The binder covered a stretch of beta sheet, its adjoining loops and part of a helix on a histidine kinase N-terminal domain-containing protein from Eubacteriales. This surface mixed acidic and basic side chains with exposed hydrophobic ones. All structures and effects on binding described here are computed estimates, untested by experiment.

Target sequence: MTNTIKKISTAQTYLNNNEIEKIIEVSKSLDLMASFYEADVFIDVLSKFDDEAIVVAHGRPKEKSMYCENVIGKKALIENEPGVIKCLKTGERVRDIKALTQEYKLVKQNIQPITLDDKVLAVLIVEKDISSEVKNAFNASEDEENKN

Starting design, a 94-residue minibinder: SRLLYNVGMLLDGKDQLVVFIGLDGGIVIVVFDENDKVVKVKKYSPKSAKKLAKKIRKLYKKYLNVPDDDEDAPEKRKKLAKKMAKAAKKLLKE

Predicted structure:
């Protein structure tokens, strides 16, 4: 985790060494946060390109991670993850933004900045699985889909 | 990306409508109430012949084809996303 954060941040961002070390410090608690929230937790950084973020760390809940593949190094674009980009650019927390995984799992994102001296370095993202709500609503509305 | 593309979002009164589009052209429309509870989900296969589903897929292709080096790309993508979300709202009423 630490070596990967350094490699991605050095190659693909404008973050300096002190800023990268702050991100590494936060990353040491990611697995604990994921277990406490029972959710996948990510750290994303803003790339050198506008409106593009990169996943640098992933905290996995022990029993319920939604992600089988390694997503570190993958890009988050404003088109897919507008809350991530908004928080990176403004420093404002984004609560309860909806997203859908490629496996059709509906998630709710809560996103907050990681800062050093009031500069936003990265964002912390908690992704709560809300797919049980989708399955319940889908089952109740399947007959109505045929009429609509 | 680890997520399906969230390419359109509308507020309609107190409800929030979100459109997700897969690379295969599959469409998922989800409506949330003011308490973030899911009140409606509709899925449309990549091959759905419905006119509005075809329109959404055409708009999505245009959205994907906006050149990244175009200085107006973010604004062009935003306008296309709004059109997709409006078409999705009409599709739900069919």

## Candidate 1

Leu3His+Leu4Phe+Val18Asn+Val38Ile gave a large predicted gain and became the current lead. In the binder's N-terminal loop, Leu3 had only packed against the target, including its charged Glu81. His3 kept that packing and added hydrogen bonds to the target's Tyr67, Glu81 and Glu127, plus backbone-mediated ones to Asn80 and Gln102. A polar ring plausibly suited this acidic site better, although no mutation was isolated. Phe4 retained leucine's contacts with target Leu100, Gln102 and Tyr104, Ile38 added target Leu106 to its Val134 contact, and Asn18 made no lasting contact.

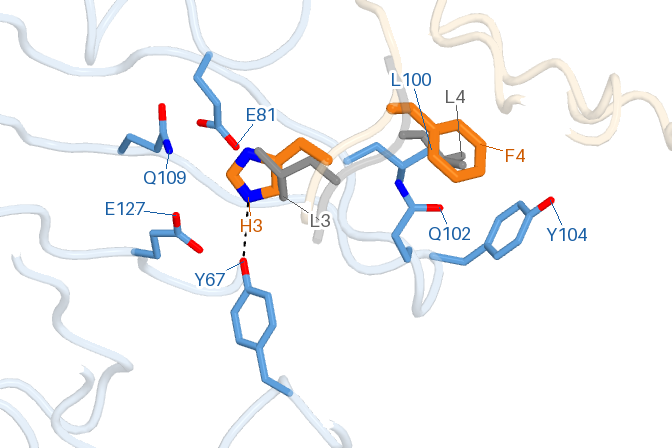
Leu3His and Leu4Phe, with old side chains in gray and new ones in orange, among target residues in blue, including Tyr67, Glu81, Leu100 and Glu127. These views use one predicted model apiece and draw its polar contacts as dashes; the text follows the consensus of the predictions, so the two can differ.

## Candidate 2

Arg2Phe+Tyr5Leu+Asp36Gln+Lys42Asn was predicted to be strongly deleterious. The binder could not be placed reliably, so only the old contacts offered clues. Its Arg2 had formed salt bridges with the target's Asp44 and Glu127, Asp36 with target Lys98, and Lys42 with target Glu144. None of the neutral replacements could supply such pairing, and the aromatic ring resting on target Glu79 was removed too.

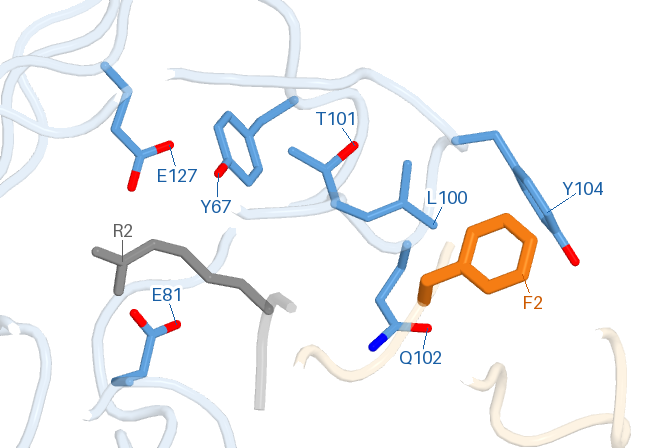
Arg2Phe laid onto the earlier design's pose, near target Tyr67, Glu81 and Glu127.

## Candidate 3

A large predicted loss followed Asn6Leu+Phe32Tyr+Asp36Val+Ser45Gly. The binder adopted a different pose, with Val36 against the target's Pro82 and Lys86. Previously, binder Asn6 had hydrogen-bonded to the backbone of target Lys98, Phe32 had packed on that lysine, and Asp36 had paired with its charge. Altering all of these together probably released an anchor. Gly45 also gave up serine's hydrogen bond to target Asn148.

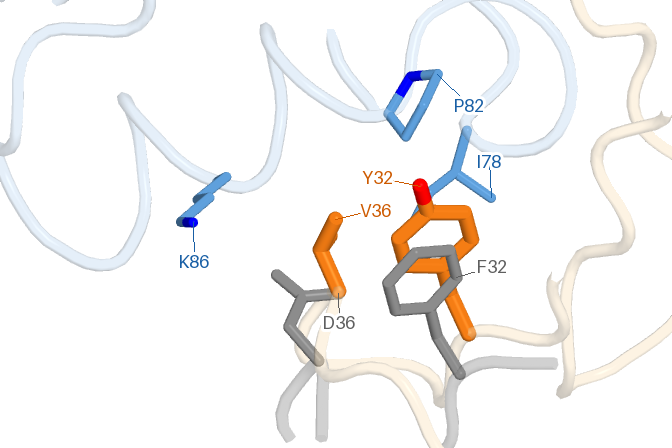
Asp36Val and Phe32Tyr, with the old binder laid onto the new pose near target Ile78, Pro82 and Lys86.

## Candidate 4

Arg2Lys+Phe4Arg+Ile38Met+Ser48Pro also produced a large predicted loss, and no dependable pose emerged. Lysine preserved the charge at binder position 2 but lacked arginine's broad, flat hydrogen-bonding group. Arg4 put a charge where phenylalanine had covered the target's Leu100 and Tyr104, and Pro48 may have disturbed the binder's first helix. Any of these could have contributed.

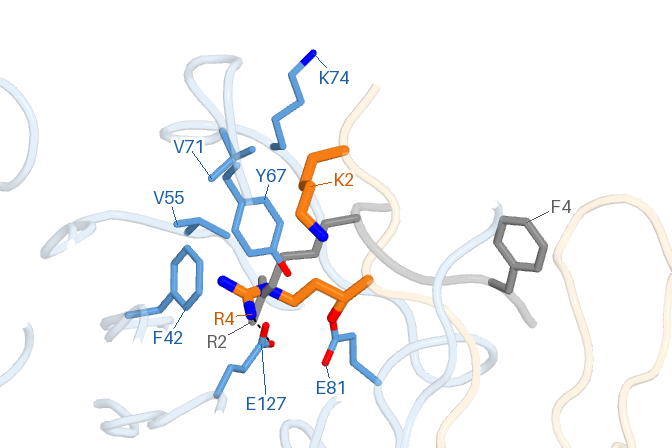
Arg2Lys and Phe4Arg, with target residues including Phe42, Tyr67, Glu81 and Glu127.

## Candidate 5

Arg2Ile+Phe20Tyr+Ile38Val+Ser45Leu was predicted to be highly deleterious. The binder's Ile2 kept the backbone hydrogen bond to target Gln102 and packed against Lys74 and Ala76, but the salt bridges were gone. Binder Ser1 picked up a hydrogen bond to target Asp44, apparently too little to compensate. Meanwhile, Tyr20 and Val38 both lost touch with the target's Leu106, thinning the hydrophobic interface.

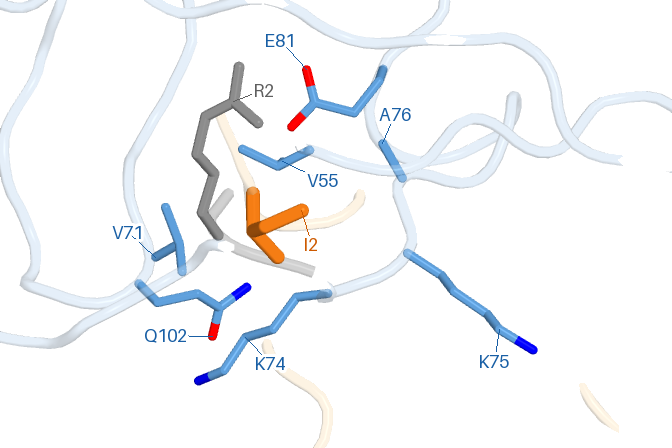
Arg2Ile near target Lys74, Ala76, Glu81 and Gln102.

## Candidate 6

With Ser1Asp+Arg2Tyr+Asp36Tyr+Ile38Gln, the predicted loss was again large. The pose changed, leaving the binder's Asp1, Tyr2 and Gln38 without persistent contacts, while Tyr36 lay on target Pro82 instead of Lys98. The N-terminal loop had traded a positive side chain for a negative one, which was probably a poor match for the target's cluster of carboxylates.

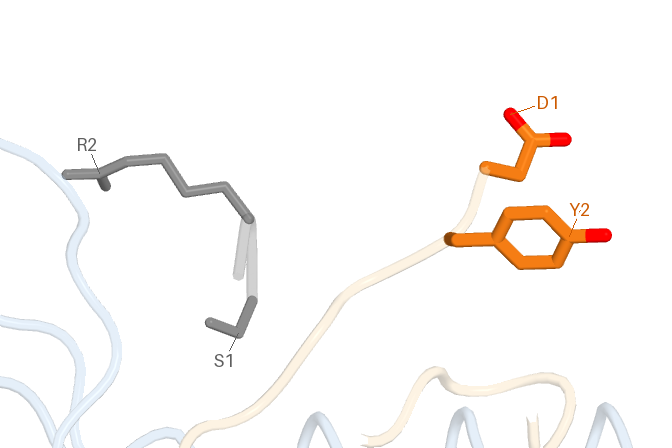
Arg2Tyr and Ser1Asp, with the old binder laid onto the new pose and no target residue near enough to draw.

## Candidate 7

Ser1Asn+Phe32His+Ser48Glu+Tyr63Lys was predicted to be deleterious, though less severely. The binder's Ser1 had packed on target Asn80 and made a backbone hydrogen bond to Gln102, whereas Asn1 only grazed them. Lys63 scarcely reached target Glu79, on which tyrosine had rested, despite the complementary charge. His32 still packed on target Lys98 and Glu48 made no stable contact, so looser contacts at positions 1 and 63 were a plausible cause.

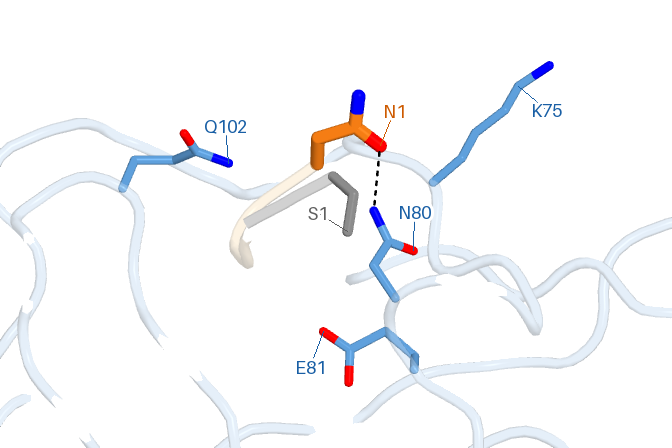
Ser1Asn beside target Lys75, Asn80, Glu81 and Gln102.

## Candidate 8

Phe20Trp+Asp36Asn+Ile38Val+Tyr63Phe brought a large predicted loss. No reliable complex was obtained, even though each substitution looked conservative. On the binder's second strand, Phe20 had fitted against the target's Ala99, Leu100 and Leu106, where tryptophan may have been too bulky. Asn36 kept aspartate's shape but lacked the charge that had paired with target Lys98.

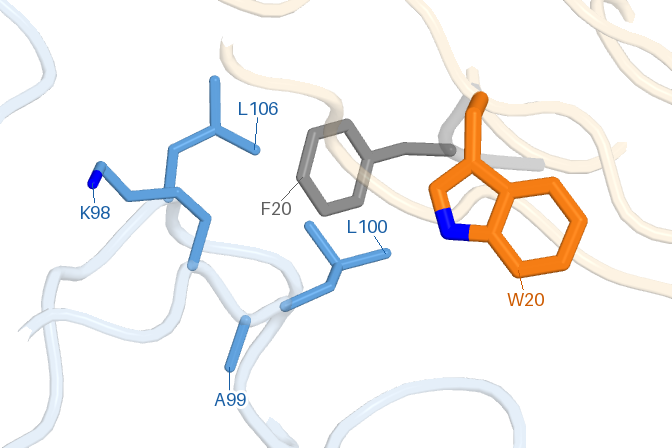
Phe20Trp against target Lys98, Ala99, Leu100 and Leu106.

## Candidate 9

Lys40Leu+Val41Ala was predicted to be beneficial and took over as the current lead. Both positions lay on the binder's fourth strand, near the target helix. Val41 had packed on target Val134, and the smaller Ala41 met Phe138 instead. Leu40 brushed target Ser141, where lysine had made no regular contact. The strand may have settled more comfortably against the helix, but these small shifts did not clearly explain the gain.

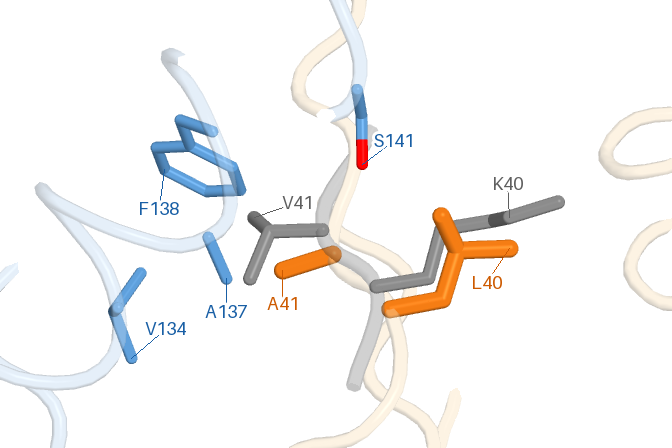
Val41Ala and Lys40Leu beside target Val134, Ala137, Phe138 and Ser141.

## Candidate 10

Ser1Pro+Phe4Tyr resulted in a large predicted loss. The binder's Tyr4 added a hydrogen bond to target Tyr104 but lost the backbone pairing with Leu100. Pro1 moved from the target's Asn80 and Gln102 to Phe42 and Val55, and binder Arg2 lost its backbone bond to Gln102. The new side-chain contacts apparently could not replace the main-chain bonds that had aligned this loop.

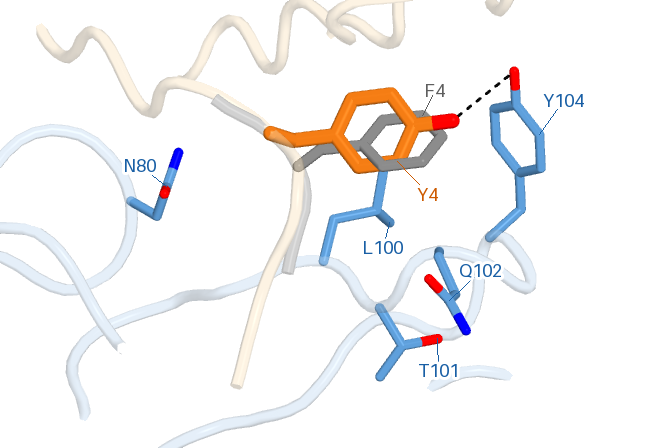
Phe4Tyr among target Leu100, Thr101, Gln102 and Tyr104.

## Candidate 11

Ser1Ala+Arg2Phe was predicted to be strongly deleterious. Besides forming salt bridges, the binder's Arg2 had packed against target Phe42, Tyr67 and Val71. Phe2 took over neither role, only skimming target Lys75, Leu100 and Gln102. Ala1 made no lasting contact, and the unchanged His3 lost its backbone hydrogen bonds to target Asn80 and Gln102, suggesting that these binder residues held one another in place.

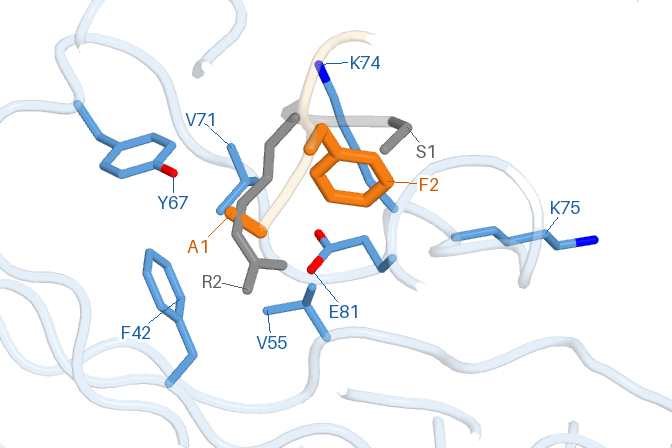
Arg2Phe and Ser1Ala near target Phe42, Tyr67, Val71 and Lys75.

## Candidate 12

For Tyr5Lys+Lys43Met, the predicted loss was large. Met43 still packed on the target's Tyr104, as lysine had. On the binder's first strand, however, Lys5 made only glancing contact with target Glu79, where tyrosine had packed, and binder Tyr63 lost that glutamate too. An opposite charge seemed a poor substitute for the ring's broad surface.

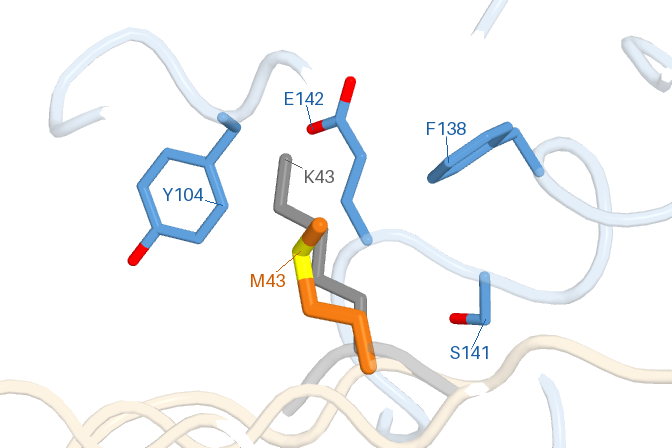
Lys43Met with target Tyr104, Phe138, Ser141 and Glu142.

## Candidate 13

Tyr5Glu+Lys42Arg likewise gave a large predicted loss. The binder's Glu5 still packed on target Glu79, but placed like charges together, and neighboring Asn6 lost its hydrogen bond to the target's Lys98 backbone. Arg42, like the lysine before it, hardly touched the target helix. With both charges faring badly at position 5, loss of the tyrosine ring was a plausible common cause.

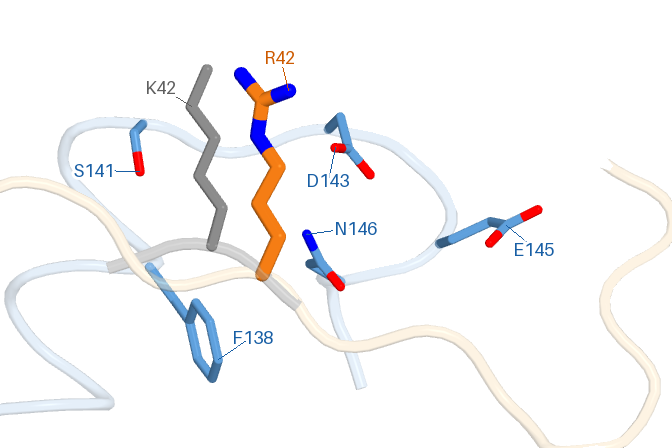
Lys42Arg near target Phe138, Ser141 and Asp143.

## Candidate 14

His3Ala+Ile38Val was predicted to be markedly deleterious. The binder's Val38 kept isoleucine's contacts with target Glu133 and Val134. Ala3, by contrast, lost histidine's hydrogen bonds and retained only some packing on target Gln102, while binder Ser1 came away from Asn80 and Gln102. The contacts thus pointed to His3 as an organizer of the loop, although it was not mutated alone.

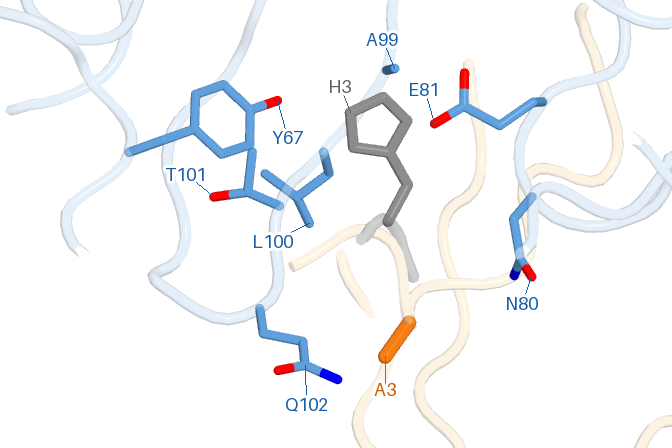
His3Ala among target Tyr67, Asn80, Glu81 and Gln102.

## Candidate 15

A large predicted loss came with Phe20Ile+Phe32Leu, and the binder had no trustworthy placement. Its Phe20 had spanned the target's Lys98, Ala99, Leu100 and Leu106, while Phe32 had also leaned on Lys98. Both replacements were hydrophobic, but probably too small and branched to reproduce the flat surface those rings had offered.

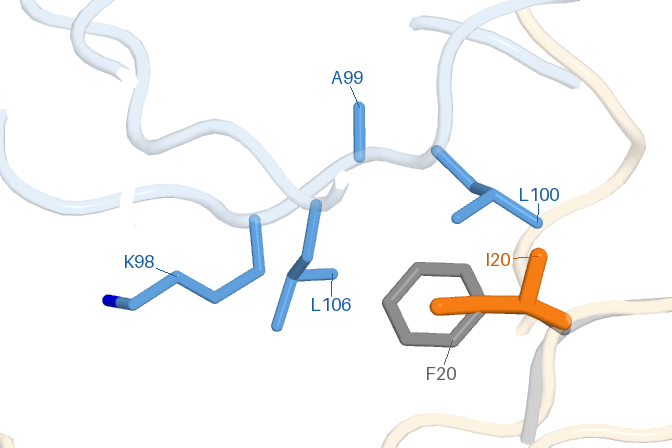
Phe20Ile beside target Lys98, Ala99, Leu100 and Leu106.

## Candidate 16

Phe20Leu+Ile38Asn was predicted to be strongly deleterious as well. Of phenylalanine's partners on the target, Leu20 reached only Leu100. Asn38 lost target Glu133 and set a polar amide against Val134. A new hydrogen bond from binder Asp24 to target Tyr104 apparently did not offset the reduced packing.

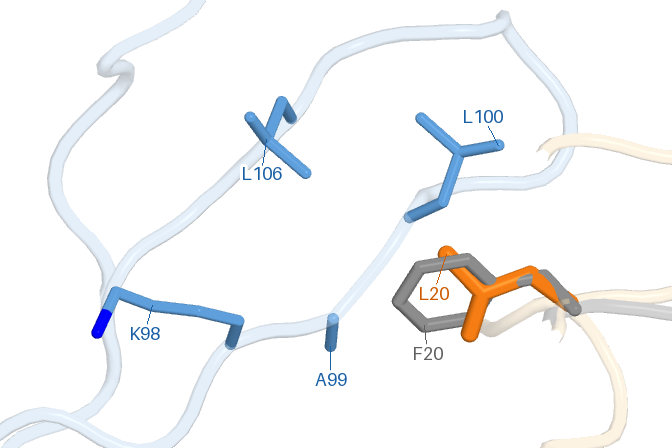
Phe20Leu facing target Lys98, Ala99, Leu100 and Leu106.

## Candidate 17

Asp36Trp+Ile38Tyr led to a large predicted loss. The binder's Asp36 had sat near the like-charged target Asp96, but had also formed a salt bridge with Lys98. Trp36 removed the attraction along with any repulsion and found no stable partner. Tyr38 packed on target Val134 and Ala137, and binder Arg2 exchanged target Glu127 for Glu81. Extra bulk in this loop seemed not to repay the lost charge pair.

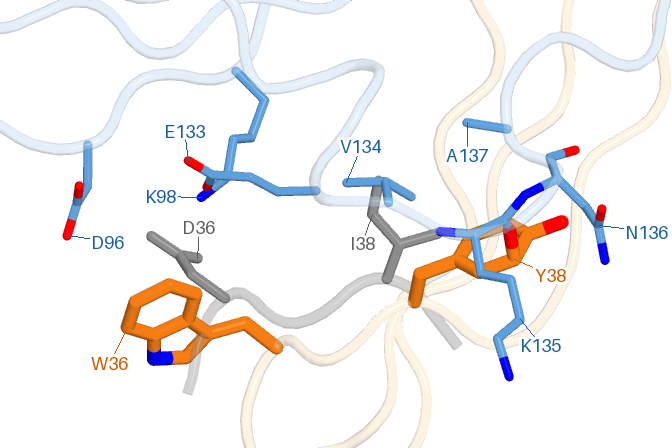
Ile38Tyr and Asp36Trp near target Asp96, Lys98, Val134 and Ala137.

## Candidate 18

Gly26Val+Ala81Ser was predicted to be beneficial and became the current lead. Val26, on the binder's third strand, only grazed target Tyr104, as glycine had, and Ser81 in its second helix made no sustained contact. Elsewhere, binder Arg2 gained target Val55 and Glu81, while Val28 lost target Tyr104 and Tyr63 lost Glu79. Valine favors strands and may have steadied the binder's sheet, but direct contacts did not explain the result.

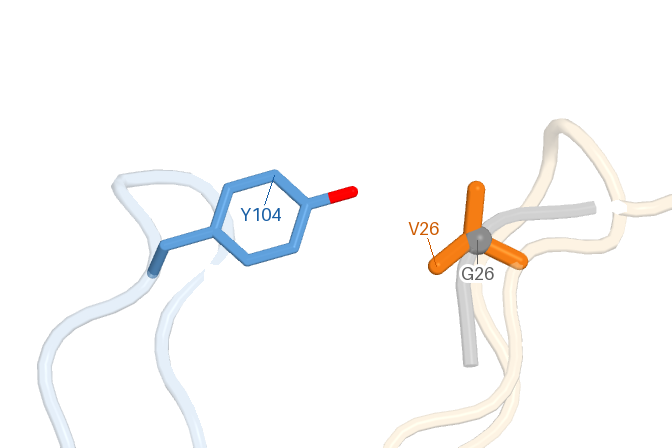
Gly26Val beside target Tyr104.

## The resulting design

Candidate 18 was the best overall, with a confidently modeled interface and a large predicted gain over the start. It carried Leu3His+Leu4Phe+Val18Asn+Gly26Val+Val38Ile+Lys40Leu+Val41Ala+Ala81Ser.

Final sequence: SRHFYNVGMLLDGKDQLNVFIGLDGVIVIVVFDENDKIVLAKKYSPKSAKKLAKKIRKLYKKYLNVPDDDEDAPEKRKKLSKKMAKAAKKLLKE

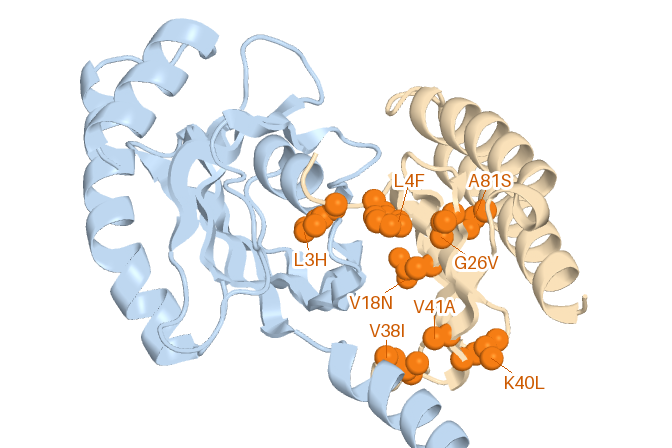
The whole final complex, with the target pale blue, the binder pale orange and side chains that differ from the start as orange spheres.

## What this target wants

Because mutations always came in groups, preferences at individual positions remained inferences. The predictions favored an N-terminal loop with a small serine at position 1, arginine at 2 for the target's Asp44, Glu81 and Glu127, and histidine at 3 to hydrogen-bond with Tyr67 and those glutamates. Phenylalanine at binder position 4 covered target Leu100 and Tyr104, and the loop's main chain paired with Leu100 and Gln102.

Beyond the loop, they favored binder Tyr5 against target Glu79, Asn6 for the target's Lys98 backbone, and Phe20 and Phe32 over the patch from Lys98 to Leu106. An acidic residue at binder position 36 suited target Lys98 and Lys108, while Ile38 and a small Ala41 fitted beside the target helix.

The changes to avoid, on these predictions, were replacing Arg2 or His3, removing the charge at 36, putting a charge at 5, resizing Phe20, or disturbing the loop's backbone hydrogen bonds. After the first candidate, the predicted gains came from changes at or beyond the interface rim that left these anchors in place.